Minibinder mutations against a Streptomycetaceae resolvase/invertase-type recombinase

The starting design is a 68-residue minibinder that rests its second and fourth helices against a resolvase/invertase-type recombinase catalytic domain-containing protein from Streptomycetaceae. Nothing here is measured: both the structures and the effects on binding are computational predictions.

Target sequence: MPPTIPFQVVLYLAKSNSAFPERELRMCESYANTFNWDISLIVVDDETHAKGPEHRPMLQAALQRLLDRRAGAILVPTKATISPIDGEFNEFAERVEKASGFIQIATRR

Starting binder sequence: NGIDFEALVRGLEKGELPYVRVQDLVSRMNKKERKEFLKVLRKARKSADPRTRKIINDIIDVLEFLLR

Computed backbone of the complex, before any changes:
């Protein structure tokens, strides 16, 4: 039997100011490595404090990766990366579930 | 004058530029810049080794989605 292909995820990062989220990138990479997940795509949105999930072009690109069946989850450092507003988060999470995926938050010690 | 797209591709080919930084730039490009970068990437893809071609294809996928 051939080796199992690792579970594929899209890593999604968000910027609220001009600083690149280097720490968050490392957290997500470490999280994926712990579970032997393969990060098949990394995308980054800027000015996310001003844009709900439906208006973030890179987040929509991440969702499209799931719709294309090229990844099974969107990996983010925190819930707030998607949205700190429960309604916005839940609405986007439903779209991810309809794409047969899930949102994974990289919460490790 | 704008973004030096050829330099971005050279950085990707040499492994000296993390592609996540390129995706960050793509997120901030306007439509004209994205179209121009797409053309440069498609040209570079033709002669790319397998590692670089995969990276280029991932960036192209995002650009094509954004330009729809």
């Amino acid at each position: 039997m051939p080796p199992t292909i690792p579970f594929q995820v899209v890593l999604y990062l968000a910027k609220s100011n001009s600083a690149f989220p280097e720490r968050e990138l490392r957290m997500c990479e470490s999280y994926a490595n712990t579970f032997n997940w393969d990060i098949s795509l990394i995308v980054v949105d800027d000015e996310t404090h001003a844009k709900g999930p439906e208006h973030r072009p890179m987040l929509q690109a991440a969702l499209q990766r799931l719709l294309d069946r090229r990844a099974g989850a969107i990996l983010v450092p925190t819930k707030a990366t998607i949205s700190p507003i429960d309604g916005e988060f839940n609405e986007f999470a439903e779209r991810v579930e309809k794409a047969s995926g899930f949102i994974q938050i990289a919460t490790r010690r | 004058n704008g973004i030096d797209f050829e330099a971005l591709v050279r950085g990707l080919e040499k492994g000296e530029l993390p592609y996540v930084r390129v995706q960050d730039l793509v997120s901030r490009m306007n439509k004209k810049e994205r179209k121009e970068f797409l053309k440069v990437l498609r040209k570079a893809r033709k002669s790319a080794d397998p590692r670089t071609r995969k990276i280029i294809n991932d960036i192209i996928d995002v650009l094509e989605f954004l330009l729809r």

Binder helix 2 lies along the target strand around Ile42 and Val44, and reaches the target's Lys15, Phe20 and Glu22. Binder helix 4 covers the helical stretch of the target from Pro57 to Gln64 and forms salt bridges with its Arg65 and Arg70. Both helices touch target Met58. Mutations always refer to the binder, and each mutant is compared with the template, meaning the best design so far.

V20Y + F65N changes both helices. Binder Val20 sits against target Phe20 and Ile42, while binder Phe65 lies over target Gln60, Ala61 and Gln64. By the model, this mutant is far less likely to bind. It has no reliable placement on the target. Tyrosine may crowd one site while the small, polar asparagine uncovers the other, but the two effects cannot be separated.

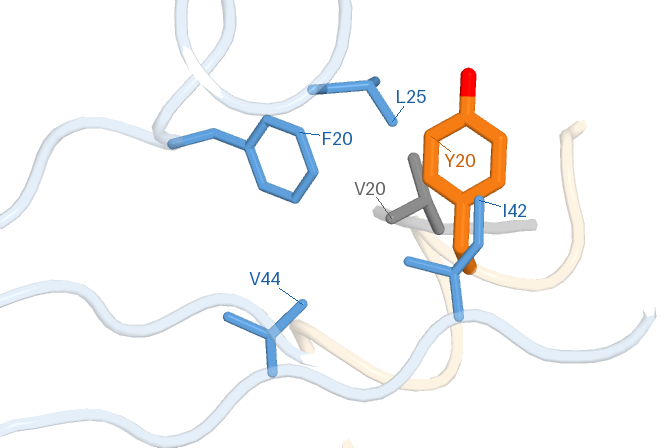
V20Y near target Phe20, Leu25, Ile42 and Val44, with the old side chain in gray, the new one in orange and target residues in blue. These views use one predicted model apiece and draw its polar contacts as dashes; the text goes by what most predictions agree on, which may be fewer bonds.

F65Y adds a hydroxyl to the ring that covers target Gln60, Ala61 and Gln64. The model rates the mutant less likely to bind and cannot place it with confidence. The ring may fit too closely against the target helix to accommodate an extra polar group.

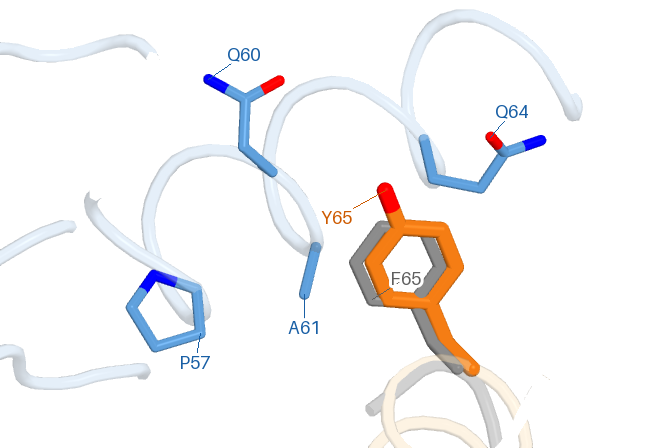
F65Y with target Pro57, Gln60, Ala61 and Gln64.

K54P + D61E alters binder Lys54, which only grazes target Ser40, and binder Asp61, which pairs with target Arg65 and Arg70. Binding is predicted to be less likely. Glu61 keeps both salt bridges, and Pro54 has no lasting contact. Proline lacks the backbone hydrogen a helix needs and may disturb helix 4, although the longer acid could also contribute.

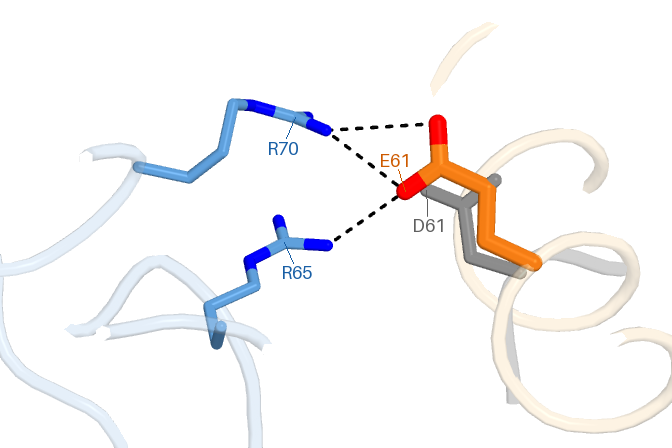
D61E with target Arg65 and Arg70.

R28W replaces an arginine that touches target Asp46 but also brings its positive charge close to target Lys15. The mutant is much less likely to bind, according to the model. No dependable pose emerges. Any relief from charge repulsion seems to be outweighed by putting a bulky ring in charged surroundings.

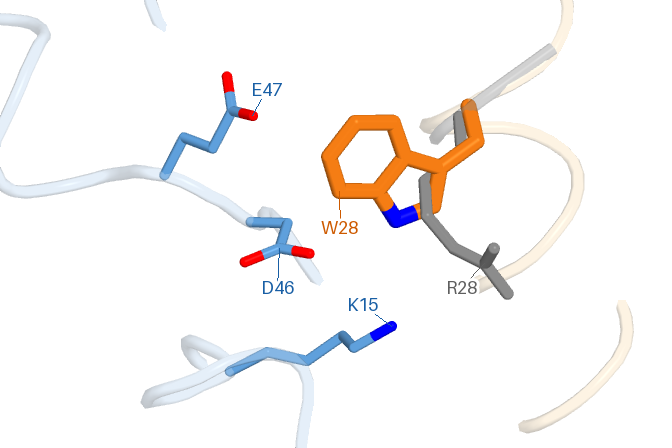
R28W with target Lys15, Asp46 and Glu47.

L66F swaps the leucine resting on target Pro57 and Met58 for an aromatic residue. Its modelled likelihood of binding falls sharply, and its position on the target is uncertain. Both side chains are hydrophobic, so the problem is probably the size or shape of the rigid ring.

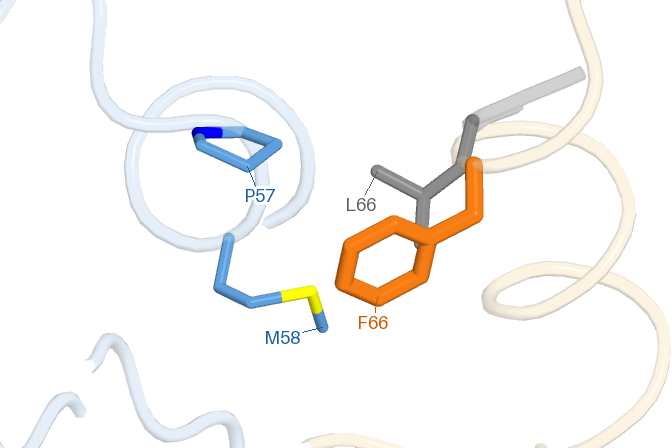
L66F with target Pro57 and Met58.

V20F puts a ring in place of the valine that contacts target Phe20 and Ile42. The model finds this mutant far less likely to bind and settles on no clear arrangement. With no hydroxyl or second mutation involved, the result suggests that an aromatic side chain fits poorly here in this template.

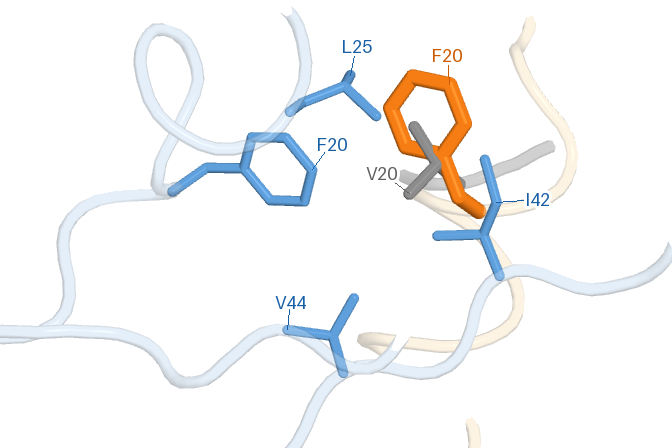
V20F with target Phe20, Leu25, Ile42 and Val44.

Y19A removes a tyrosine that leans on target Ile42 and hydrogen bonds to its backbone. This mutant is more likely to bind, by the model, and becomes the template. Ala19 has no persistent contact, but binder Gln23 now meets target Val43, and binder Asp58 gains a salt bridge with target Arg70. Removing the large ring may let the helices settle better, which could be worth more than its hydrogen bond.

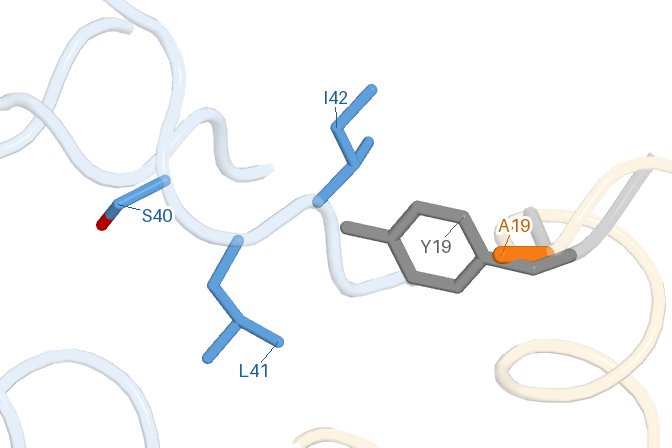
Y19A with target Ser40, Leu41 and Ile42.

E16R reverses the charge of a binder loop residue that has no regular contact with the target. The prediction is that it is less likely to bind than the Y19A template. Arg16 also stays clear of the target, so the contacts do not explain the loss.

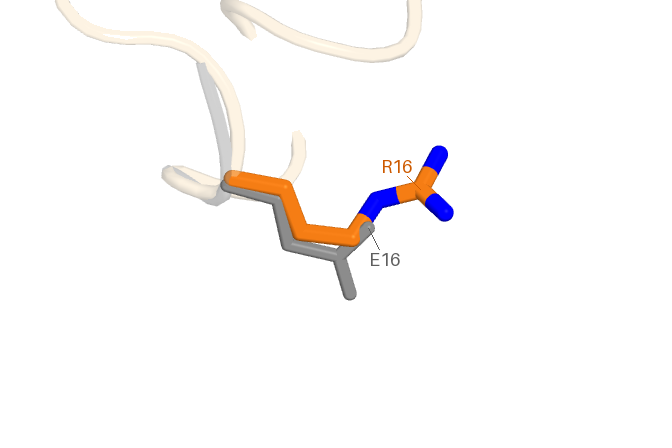
E16R, with no target residue near enough to be drawn.

D24I + F65I changes binder Asp24, which forms a salt bridge with target Lys15 and touches target Phe20, along with the ring over target Gln60, Ala61 and Gln64. Binding becomes much less likely in the model, with no trustworthy pose. Isoleucine branches next to the backbone and may suit either helical site poorly. It also lacks the flat face of Phe65, but neither mutation can be singled out.

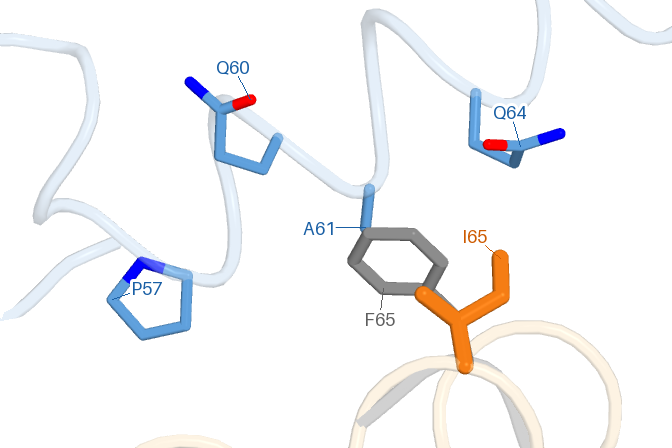
F65I with target Pro57, Gln60, Ala61 and Gln64, the mutant laid onto the earlier design's pose.

L66E introduces an acid where leucine covers target Pro57 and Met58. The model judges the mutant far less likely to bind and cannot locate it reliably. A carboxylate would probably give up water here without gaining a partner. Taken with L66F, this suggests that the site depends on both nonpolar character and shape.

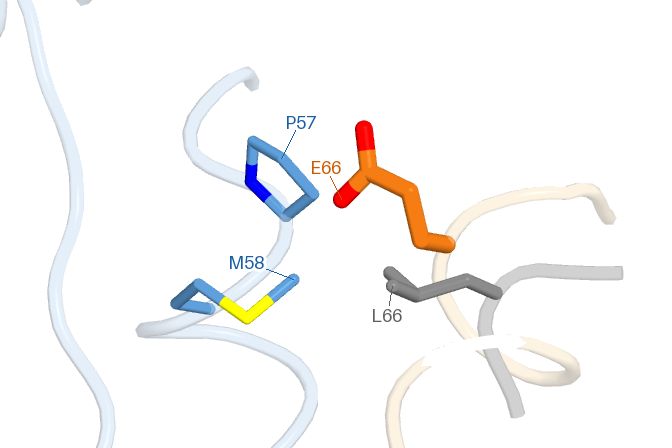
L66E with target Pro57 and Met58.

V20L lengthens the side chain against target Phe20 and Ile42 by one carbon. The computed chance of binding drops steeply, and the pose is unresolved. With the neighboring binder residues as they are in this template, leucine may have no comfortable way to fit.

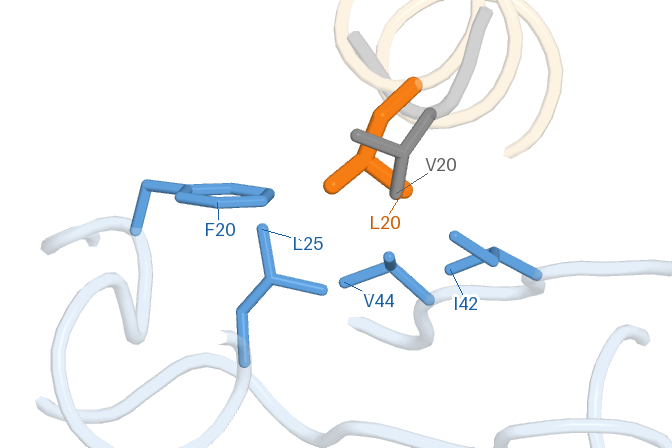
V20L with target Phe20, Leu25, Ile42 and Val44.

K54Y replaces a lysine that, in the current template, hydrogen bonds to the backbone of target Ser40 and lies near the like-charged target Arg65. By the model, the mutant is much less likely to bind. It has no convincing placement, perhaps because a stiff ring cannot bend out of the way as lysine can.

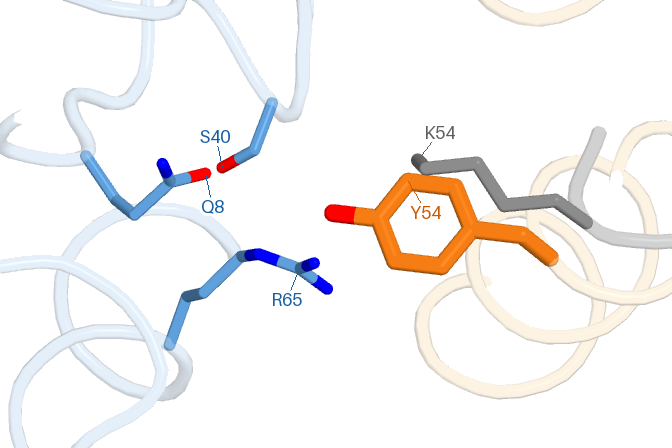
K54Y with target Gln8, Ser40 and Arg65.

V20L + R28V combines leucine at the valine site against target Phe20 and Ile42 with removal of the arginine near target Lys15. This pair is predicted to be far less likely to bind, and its pose is uncertain. V20L alone behaves similarly, so the result says little about Val28 except that removing the repulsion does not compensate.

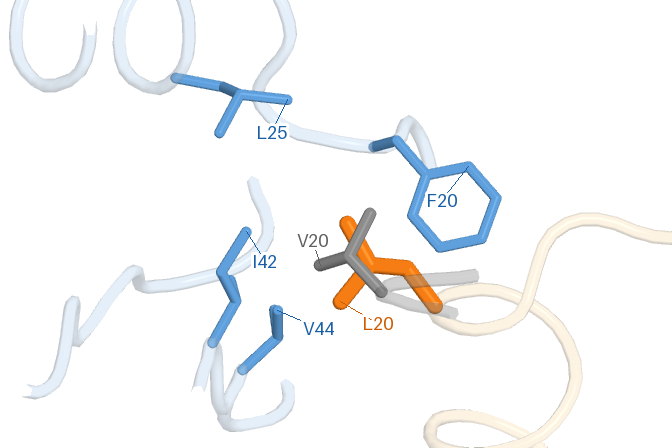
V20L with target Phe20, Leu25, Ile42 and Val44.

K54M puts an uncharged residue in place of the lysine that reaches the backbone of target Ser40 and sits near target Arg65. The mutant is about as likely to bind, by the model, so the template stays. Met54 makes no consistent contact. The lost hydrogen bond and the relieved repulsion may cancel, or both may be minor.

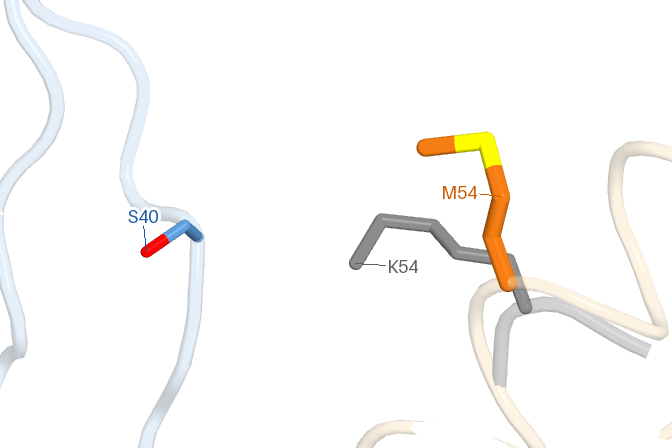
K54M with target Ser40.

V20L + D24A changes neighboring turns of helix 2, where Val20 touches target Phe20 and Ile42 and Asp24 touches target Phe20 and pairs with target Lys15. The model makes this mutant much less likely to bind and gives it no firm pose. In this template, any space that alanine frees appears insufficient to offset the leucine and the missing salt bridge.

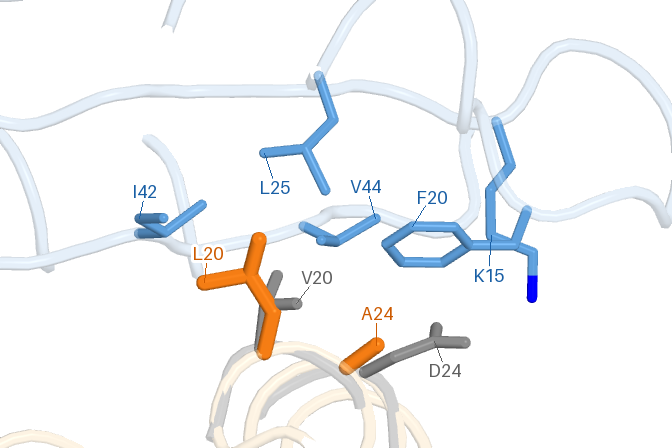
V20L + D24A with target Lys15, Phe20, Leu25, Ile42 and Val44, the mutant laid onto the earlier design's pose.

R21M replaces an arginine that lies against target Phe20 and forms a salt bridge with target Glu22. The predicted likelihood of binding is essentially unchanged, and the mutation is not kept. Met21 still touches Phe20, while the salt bridge disappears and binder Gln23 loses contact with target Val43. The nonpolar length of the side chain may matter more here than its charge.

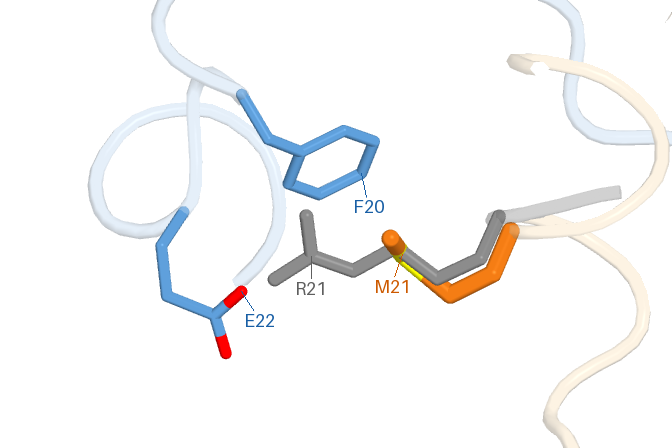
R21M with target Phe20 and Glu22.

Q23M changes the glutamine that rests on target Val43. By the model, this mutant is more likely to bind, and it becomes the template, carrying Y19A with it. Met23 touches both Val43 and Met58 of the target, and binder Asp58 regains a contact with target Leu41. A flexible, nonpolar side chain probably suits the hydrophobic surface between the target's strand and helix better than an amide does.

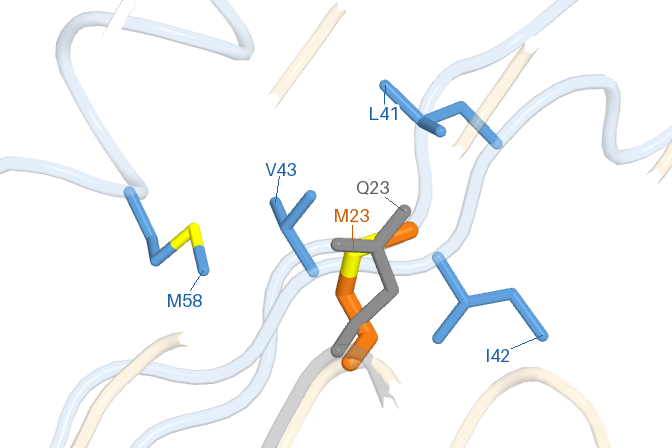
Q23M with target Leu41, Ile42, Val43 and Met58.

V20L + D24A is now made in the Y19A + Q23M template, where Val20 contacts target Phe20 and Ile42, and Asp24 touches target Phe20 and Lys15, forming a salt bridge with the latter. The model rates this mutant more likely to bind, and both mutations are kept. Leu20 lies against target Phe20 and Leu25, and Ala24 against target Val44.

Further along the helix, binder Ser27 meets target Asp45 and hydrogen bonds to the backbone of target Asp46. Binder Arg28 forms a salt bridge with that aspartate and no longer sits near target Lys15. Binder Val62 loses its contact with target Leu41, as does binder Leu66 with target Met58. The earlier mutant with this pair differs only by Q23M, so the benefit depends on Met23, which may anchor helix 2 while it shifts. The separate shares of Leu20 and Ala24 are unknown.

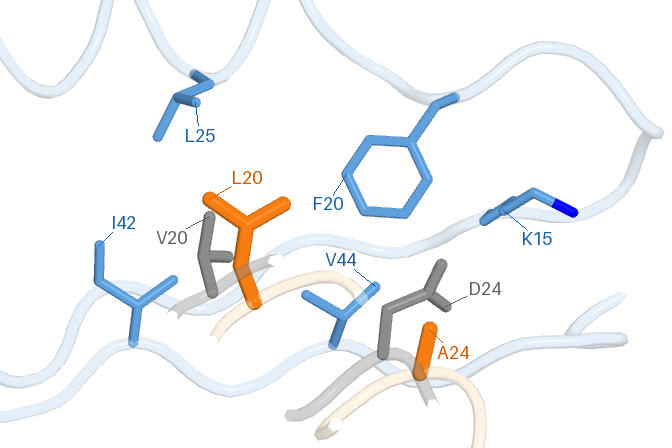
V20L + D24A with target Lys15, Phe20, Leu25, Ile42 and Val44.

The best design overall is Y19A + V20L + Q23M + D24A. By the model, it is far more likely to bind than the starting design, and its interface is predicted with confidence.

Final binder sequence: NGIDFEALVRGLEKGELPALRVMALVSRMNKKERKEFLKVLRKARKSADPRTRKIINDIIDVLEFLLR

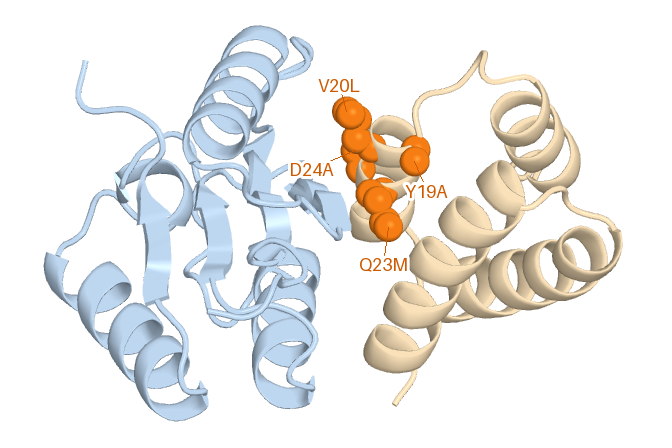
The whole final complex, with the target in pale blue, the binder in pale orange and the side chains that differ from the start as orange spheres.

On binder helix 2, the predictions favor a small residue at 19 and methionine at 23, reaching target Val43 and Met58. With that methionine present, they favor leucine at 20 against target Phe20 and Leu25, together with alanine at 24 against target Val44. Without it, valine is preferred at 20. Position 21 accepts a long side chain, charged or neutral, beside target Phe20. Binder Val26 rests on target Met58, and binder Ser27 and Arg28 supply polar contacts to target Asp46.

On helix 4, the predictions favor keeping Phe65 over target Gln60, Ala61 and Gln64, and Leu66 on target Pro57. Binder Val62 adds to the cover on target Met58, while binder Asp58 and Asp61 complement the target's arginine patch at Arg65 and Arg70. The substitutions to avoid are aromatic rings at binder positions 20, 28, 54 and 66, tyrosine at 65, an acid at 66, arginine at 16 and probably proline at 54. Overall, the model prefers closely fitting nonpolar side chains around target Phe20, Val43 and Met58, even at the cost of some hydrogen bonds and salt bridges.